The target is an FMN-binding flavin reductase domain protein from Thermoproteaceae.

Target sequence: MSITGELLKAIMRNYPTGVTIVTTVYNNEYYGLTVNSFTSLSLDPPLVLIAIDKRLVSHEAIDKSNVYAVNILPDDMKDLAIKFATAPREERFKGLRIKTAKTGSPIIEGAIAYLDCRVTAKYPGGDHTIFVGEVVDAQIMNNKLPLIYYNRGYYSIKQATPLQ

Starting minibinder: SREEREFERQLRQIEEDIRELEENGAIDGFGGWLIDFLARWLDELYRRYGRLNPRRARRIEEARRRLKKVEARIRQQ

Computed backbone of the complex, before any changes:
């Protein structure tokens, strides 16, 4: 018997993550979406990966451009995370302060950190593609606390007590 | 009745999942799968509970319209 998608989704609600906005540039247009399907992969060479649903326009943009940036969000950017998950694509970047580094992918000013990446490998992952990215530029930009996604909701760790 | 309670339970679960997509989008990466799952669930709900009940059929169709709207939005991400 196979595991149902419903069960897998329910189980994953118990797994807290950070929140990122992944961005790219393709044909002089910016694309960006909120995802938590991001992880570190390697320090030597410096690699990360993201998993992107094949049906999304951002999937094609990343696949064609072969670049992306990962913007790690602080706990004061819940509204931006929601905007990049729900708003029309053409509205997402309006009024947003951005810069670029080496790839031209948008870097969101106010994010905790960014990882500017060149795609070095692509692997099938069912209804997703895994995009392995070599980090070609990166910066920690502030010391804010991270935005957390857990059990269908957004959280801050500001009120949390470190365990001894 | 037992049948009416079961119809209400299933439709409310579908509506909650649609609301999650409307409010949070597909941040966990499973939005596409969830949209397909809910579409099939609405079709089954119609066959089992809605075919001979116009009020239920209208509520199912309202949920279908919401789901299609959110699907269009997510595909543009």
């Amino acid at each position: 018997m196979s595991i149902t998608g419903e069960l897998l989704k329910a189980i994953m609600r118990n797994y807290p993550t950070g929140v990122t906005i992944v961005t790219t540039v393709y044909n002089n247009e910016y694309y960006g979406l909120t995802v938590n399907s991001f992880t570190s992969l390697s320090l030597d060479p410096p690699l990360v990966l993201i998993a992107i649903d094949k049906r999304l326009v951002s999937h094609e943009a990343i696949d064609k451009s072969n670049v992306y940036a990962v913007n790690i969000l602080p706990d004061d950017m819940k509204d931006l995370a929601i905007k990049f998950a729900t708003a029309p694509r053409e509205e997402r970047f309006k009024g947003l302060r951005i810069k670029t580094a080496k790839t031209g992918s948008p870097i969101i000013e106010g994010a905790i950190a960014y990882l500017d990446c060149r795609v070095t490998a692509k692997y099938p992952g069912g209804d997703h593609t895994i995009f392995v990215g070599e980090v070609v530029d990166a910066q920690i930009m502030n010391n804010k606390l991270p935005l957390i996604y857990y059990n269908r909701g957004y959280y801050s760790i500001k009120q949390a007590t470190p365990l001894q | 009745s037992r049948e009416e309670r079961e119809f209400e339970r299933q439709l409310r679960q579908i509506e909650e999942d649609i609301r999650e997509l409307e409010e949070n989008g597909a941040i966990d990466g499973f939005g596409g799968w969830l949209i397909d799952f809910l579409a099939r669930w609405l079709d089954e709900l119609y066959r089992r509970y809605g075919r001979l009940n116009p009020r239920r059929a209208r509520r199912i169709e309202e949920a279908r319209r919401r789901l299609k709207k959110v699907e269009a939005r997510i595909r543009q991400q």

All the structures and effects described here come from prediction, not measurement.

Phe37Met, in the binder's second helix, leaves computed binding about the same. Methionine lies against the target's Glu6 just as phenylalanine does, so this contact does not seem to need a ring. The starting design stays in place.

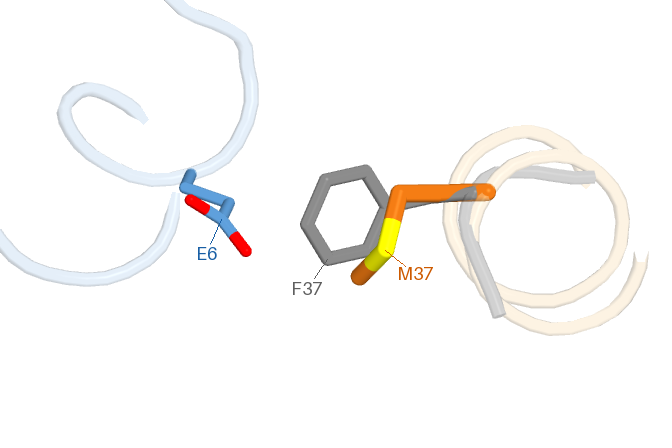
Phe37Met beside the target's Glu6, with the old side chain in gray, the new one in orange and the target in blue. Each close-up shows one of several predicted models, with close polar atoms joined by dashes; a bond that most other predictions lack is treated as absent in the text.

With Gly32Leu, in the same helix, computed binding goes up. Glycine offers only a backbone hydrogen bond to the target's Arg55, whereas leucine rests against both Arg55 and Leu56. The arginine's aliphatic stem and the neighboring leucine probably make a good seat for a nonpolar side chain. This becomes the best design so far.

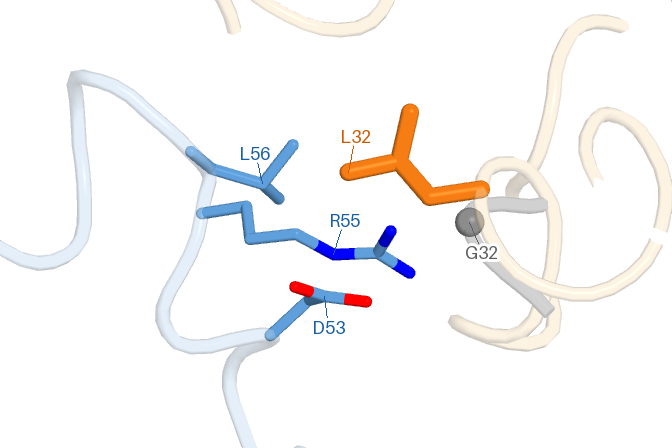
Gly32Leu with the target's Asp53, Arg55 and Leu56.

Phe30Glu brings computed binding down. The ring, now lying against the target's His128, gives way to a carboxylate that pairs with the target's Lys9. Meanwhile the binder's Asp28 loses its own salt bridge to that lysine, and its Ile27 loses some of its hold. The glutamate seems to displace an existing ion pair at the cost of aromatic packing, and it is dropped.

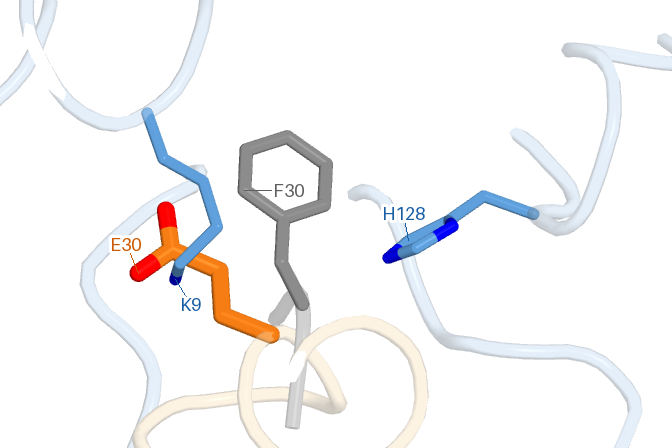
Phe30Glu with the target's Lys9 and His128.

Leu21Gln, in the first helix, makes no real difference to computed binding. Either side chain only grazes the target's Thr86, so there is little to gain or lose. Leucine stays.

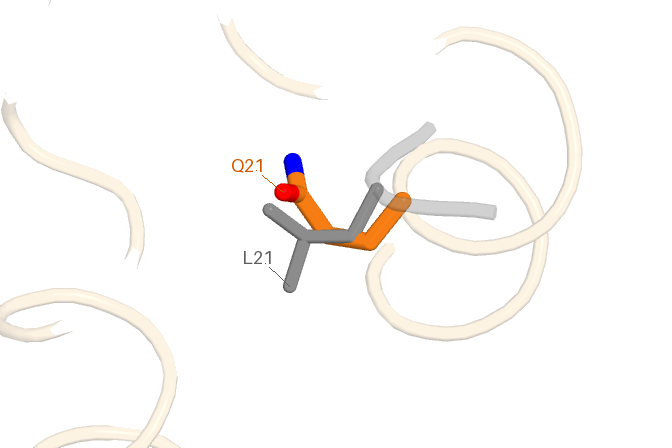
Leu21Gln, with no target residue near enough to draw.

Computed binding also holds steady with Glu22Met. This position likewise just brushes the target's Thr86, and removing its charge seems to matter little. The change is not kept.

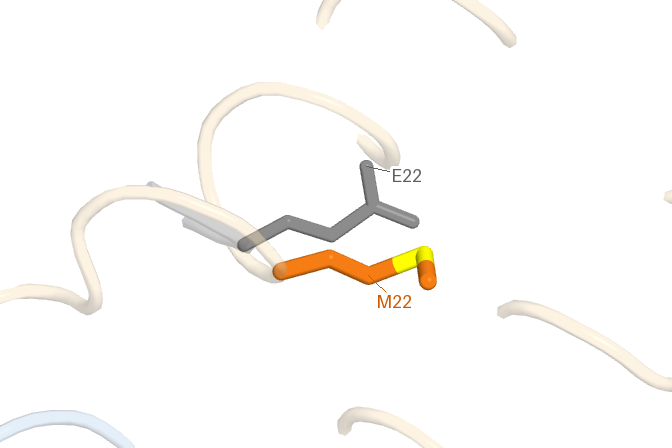
Glu22Met, with no target residue within drawing range.

Leu32Arg sends computed binding sharply down. The arginine still lies along the target's Arg55 and Leu56 and even reaches Asp53, but it puts a positive charge next to Arg55. Repulsion is the likely cost, and the binder's Gln77 also loses its backbone hydrogen bond to the target's Val57. Leucine, which covers this patch without a charge, remains.

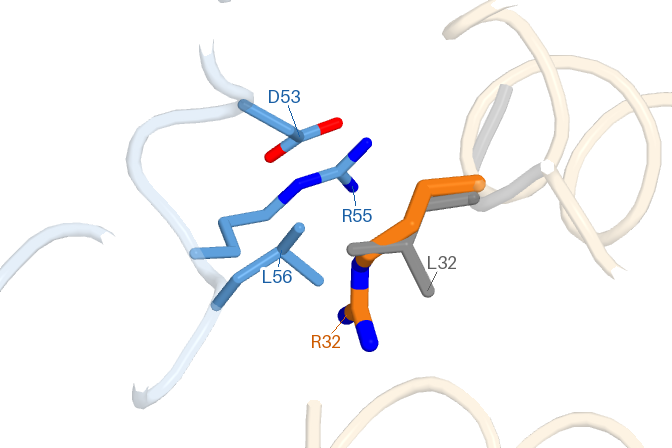
Leu32Arg among the target's Asp53, Arg55 and Leu56.

For Asp28Asn, in the loop between the first two helices, computed binding falls steeply. Aspartate forms a salt bridge with the target's Lys9, while the neutral amide makes only glancing contact with the target's Asn36 and Tyr149. The binder's Glu20 picks up Lys9 and Arg13 on the target without making good the loss. Since the two side chains are nearly the same size, the charge is probably what counts, and aspartate is retained.

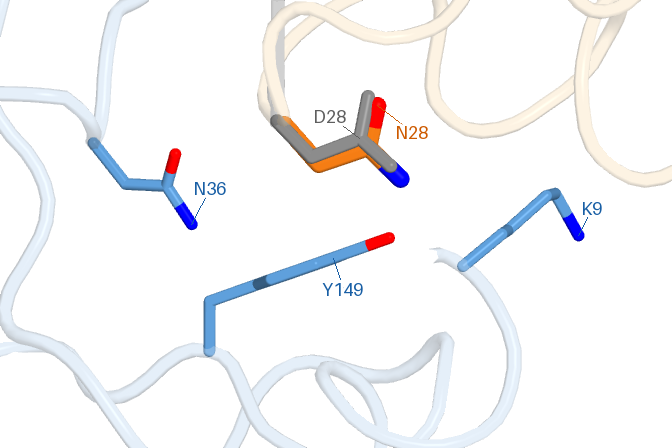
Asp28Asn with the target's Lys9, Asn36 and Tyr149.

Gly25Gln, in the same loop, lowers computed binding. Glutamine settles against the target's Ala85 and Thr86, which glycine hardly reaches, so the contacts do not explain the drop. The loop may need a backbone conformation that comes easily only to glycine, which stays.

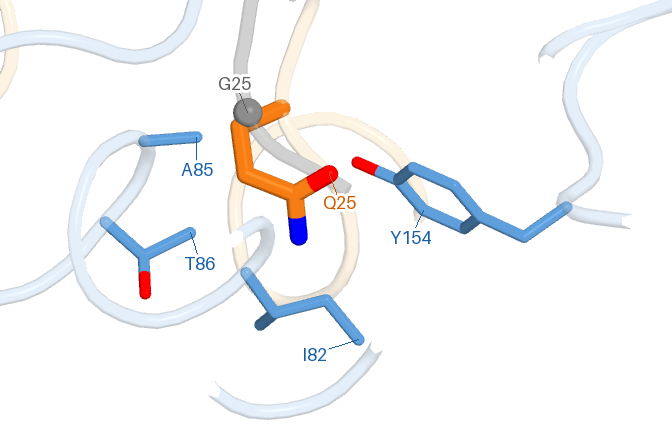
Gly25Gln near the target's Ile82, Ala85, Thr86 and Tyr154.

Computed binding goes down with Asp28Asn/Ile74Phe. The salt bridge to the target's Lys9 is again missing, and position 74, in the third helix, only skims the target's Leu56 with either side chain. The loss is smaller than with Asp28Asn alone, so the phenylalanine may compensate indirectly, though its own contacts do not show how. Neither change is adopted.

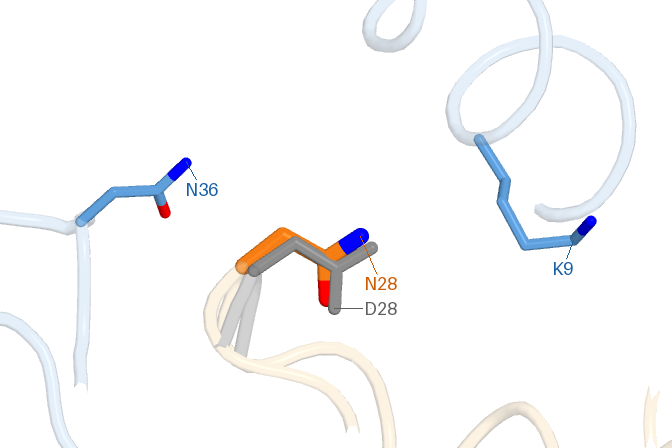
Asp28Asn in the double variant, with the target's Lys9 and Asn36.

Glu20Asp/Ile27His also takes computed binding down. The shorter acid at position 20 keeps both the packing and the salt bridge with the target's Arg152. More happens in the loop, where Ile27 nestles among the target's Val19, Thr34, Val35, Asn36, Tyr149 and Tyr154. Histidine gains a hydrogen bond to Tyr154 but stops packing against the valines and Asn36. That makes it the likelier cause, although this variant cannot separate the changes. Both are discarded.

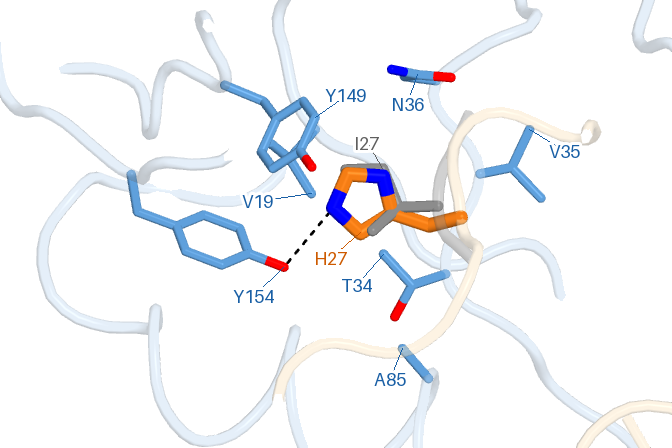
Ile27His among the target's Val19, Thr34, Val35, Asn36, Tyr149 and Tyr154.

Ile27Asn on its own reduces computed binding. Like histidine, asparagine keeps the backbone hydrogen bond to the target's Asn36 and adds a hydrogen bond to Tyr154, yet its packing shrinks to Thr34 and Tyr149. Both polar replacements lose the target's valines, suggesting that filling this largely hydrophobic pocket is worth more than a hydrogen bond to its wall. Isoleucine stays.

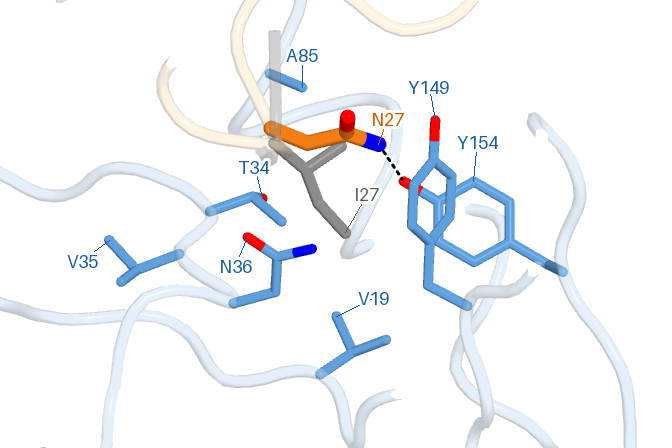
Ile27Asn with the target's Val19, Thr34, Val35, Asn36, Tyr149 and Tyr154.

With Arg75Trp, in the third helix, computed binding drops a long way, and the binder can no longer be placed reliably on the target. Arg75 makes a backbone hydrogen bond to the target's Val57 but sits close to the like-charged Arg55, so removing its charge might look helpful. The bulky indole may not fit, though without a dependable structure that is a guess. Arginine is kept.

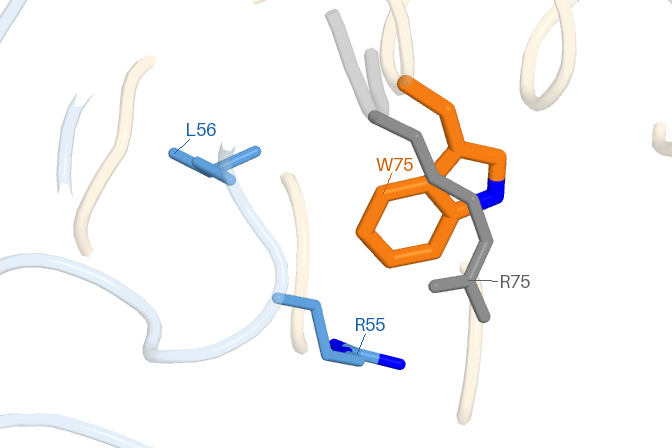
Arg75Trp with the target's Arg55 and Leu56.

Asn24Met/Phe30Trp raises computed binding. At the end of the first helix, methionine gives up asparagine's hydrogen bond to the backbone of the target's Arg152 and leans on Tyr154 instead. At position 30, tryptophan leaves the target's His128 and spreads over Leu8, Lys9 and Met12 on a target helix. The binder's Arg73 also engages the target's Thr86. Both new side chains plausibly bury more nonpolar surface, but neither can be credited alone. The pair is carried forward as the best design so far.

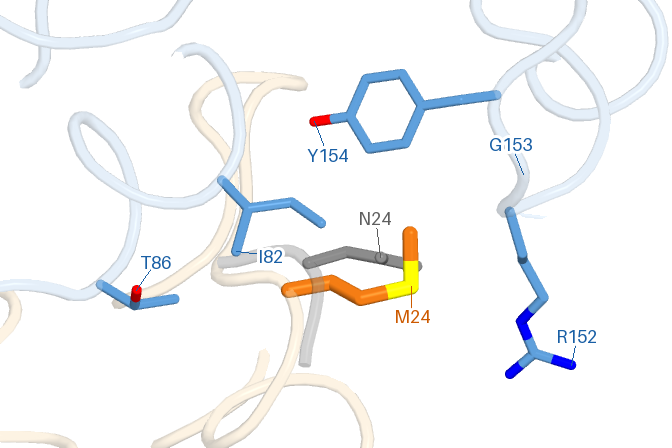
Asn24Met with the target's Ile82, Thr86, Arg152, Gly153 and Tyr154.

Computed binding plunges with Glu23Asp/Asp36Pro, and no trustworthy arrangement of the complex emerges. Glu23 has only a marginal contact with the target's Ile82 and Thr86, whereas Asp36 forms a salt bridge with the target's Arg55. Proline removes that charge and is likely to disrupt the second helix, although aspartate at position 23, a poorer helix former than glutamate, may contribute. Neither is retained.

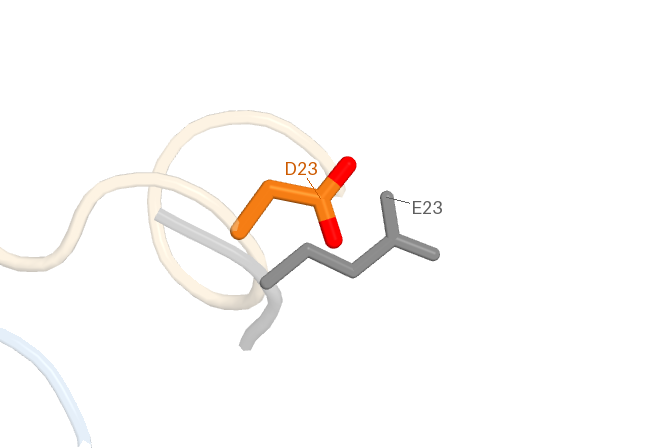
Glu23Asp, with no target residue close enough to show.

Gly25Phe/Trp33Ser drives computed binding far down. Phenylalanine reaches the target's Ala85, but again takes glycine out of the loop. Trp33 covers the target's Gly5, Glu6 and Lys9, and the small serine abandons that surface for hydrogen bonds to the target's Arg55 and Asp127. The binder's Met24 also loses the target's Tyr154, and its Asp28 loses Lys9, suggesting a wider shift. Either change could be responsible, and both are dropped.

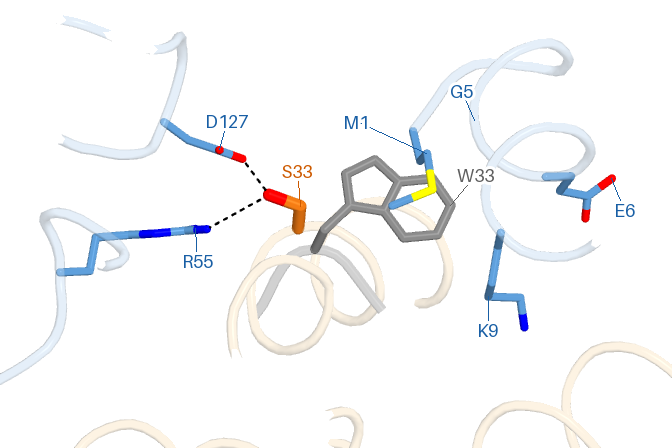
Trp33Ser with the target's Met1, Gly5, Glu6, Lys9, Arg55 and Asp127.

Glu23Asp/Gly25Asp causes a large fall in computed binding and leaves the binder's placement uncertain. Both original residues scarcely meet the target around Thr86, so lost side-chain contacts are an unlikely explanation. Strain in the end of the helix and the loop would fit the other variants at these positions, but the blame cannot be divided. The best design so far is unchanged.

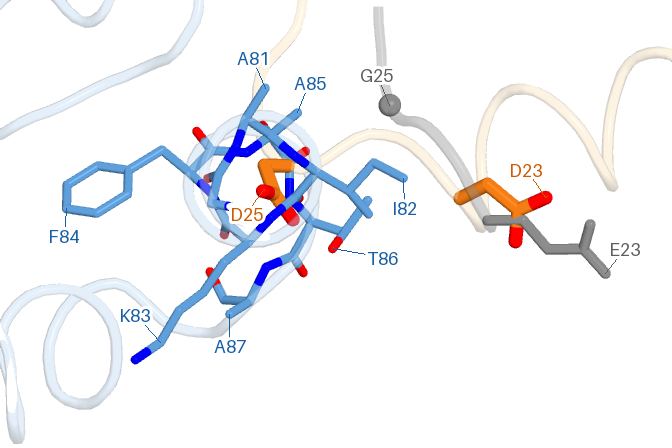
Glu23Asp/Gly25Asp laid onto the earlier design's pose, beside the target's Leu80 through Ala87.

With Gln77Leu, at the binder's C-terminus, computed binding goes up. Glutamine hydrogen-bonds to the backbone of the target's Ala85 and rests on Arg92. Leucine trades these for packing against the target's Leu33 and Ala85, while preserving the backbone hydrogen bonds to Val57 and Ser58. The binder's Gln76 adds a backbone hydrogen bond to the target's Arg92. A nonpolar side chain seems to suit this recess better, and the change is kept.

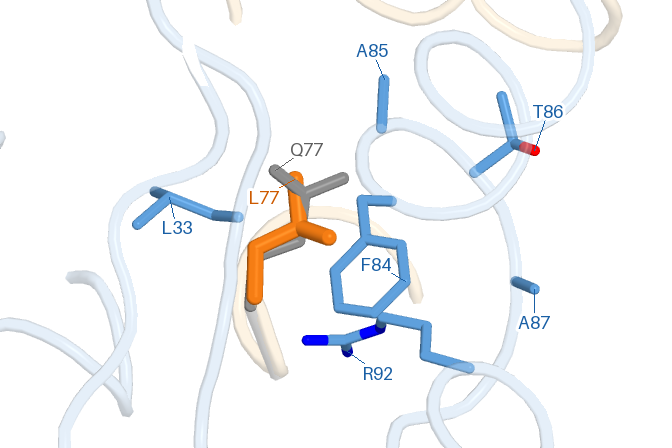
Gln77Leu with the target's Leu33, Phe84, Ala85, Thr86, Ala87 and Arg92.

The best design overall carries Asn24Met/Phe30Trp/Gly32Leu/Gln77Leu. Its computed binding is far above that of the starting design, and its interface is predicted with confidence.

Final sequence: SREEREFERQLRQIEEDIRELEEMGAIDGWGLWLIDFLARWLDELYRRYGRLNPRRARRIEEARRRLKKVEARIRQL

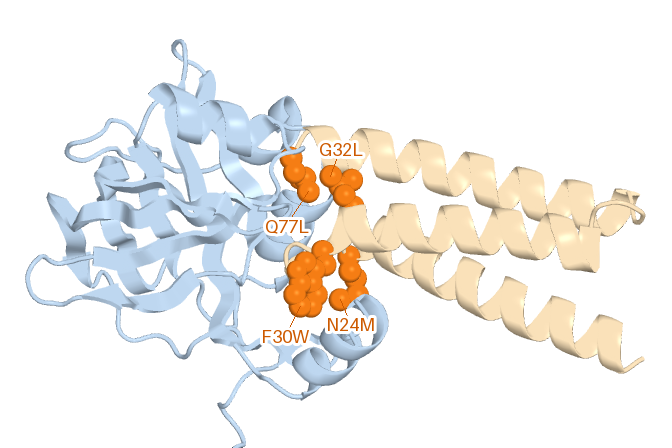
The final complex, with the target in pale blue, the binder in pale orange and the side chains that differ from the start as orange spheres.

The predictions favor a binder that fills this target's nonpolar patches. Ile27 occupies the pocket by the target's Val19, Tyr149 and Tyr154, Leu32 covers the target's Arg55 and Leu56, and Leu77 reaches the target's Leu33 and Ala85. Large aromatics at binder positions 30 and 33 cover the target helix from Gly5 to Met12, and Met24 adds contact with the target's Tyr154, though those particular residues are tested only in paired changes.

Around this packing, the predictions favor acids facing the target's basic residues. The clearest case is the binder's Asp28 against Lys9, while the modelled complex also pairs its Asp36 with Arg55 and its Asp17 and Glu20 with Arg152. Glycine is preferred at binder position 25, and positions 21, 22 and 37 tolerate the replacements tried. The changes to avoid are a polar residue at 27, a neutral amide at 28, an acid at 30, a positive charge at 32 and tryptophan at 75. Aspartate at 23, serine at 33 and proline at 36 are also suspect, each appearing only in double variants with much weaker predicted binding.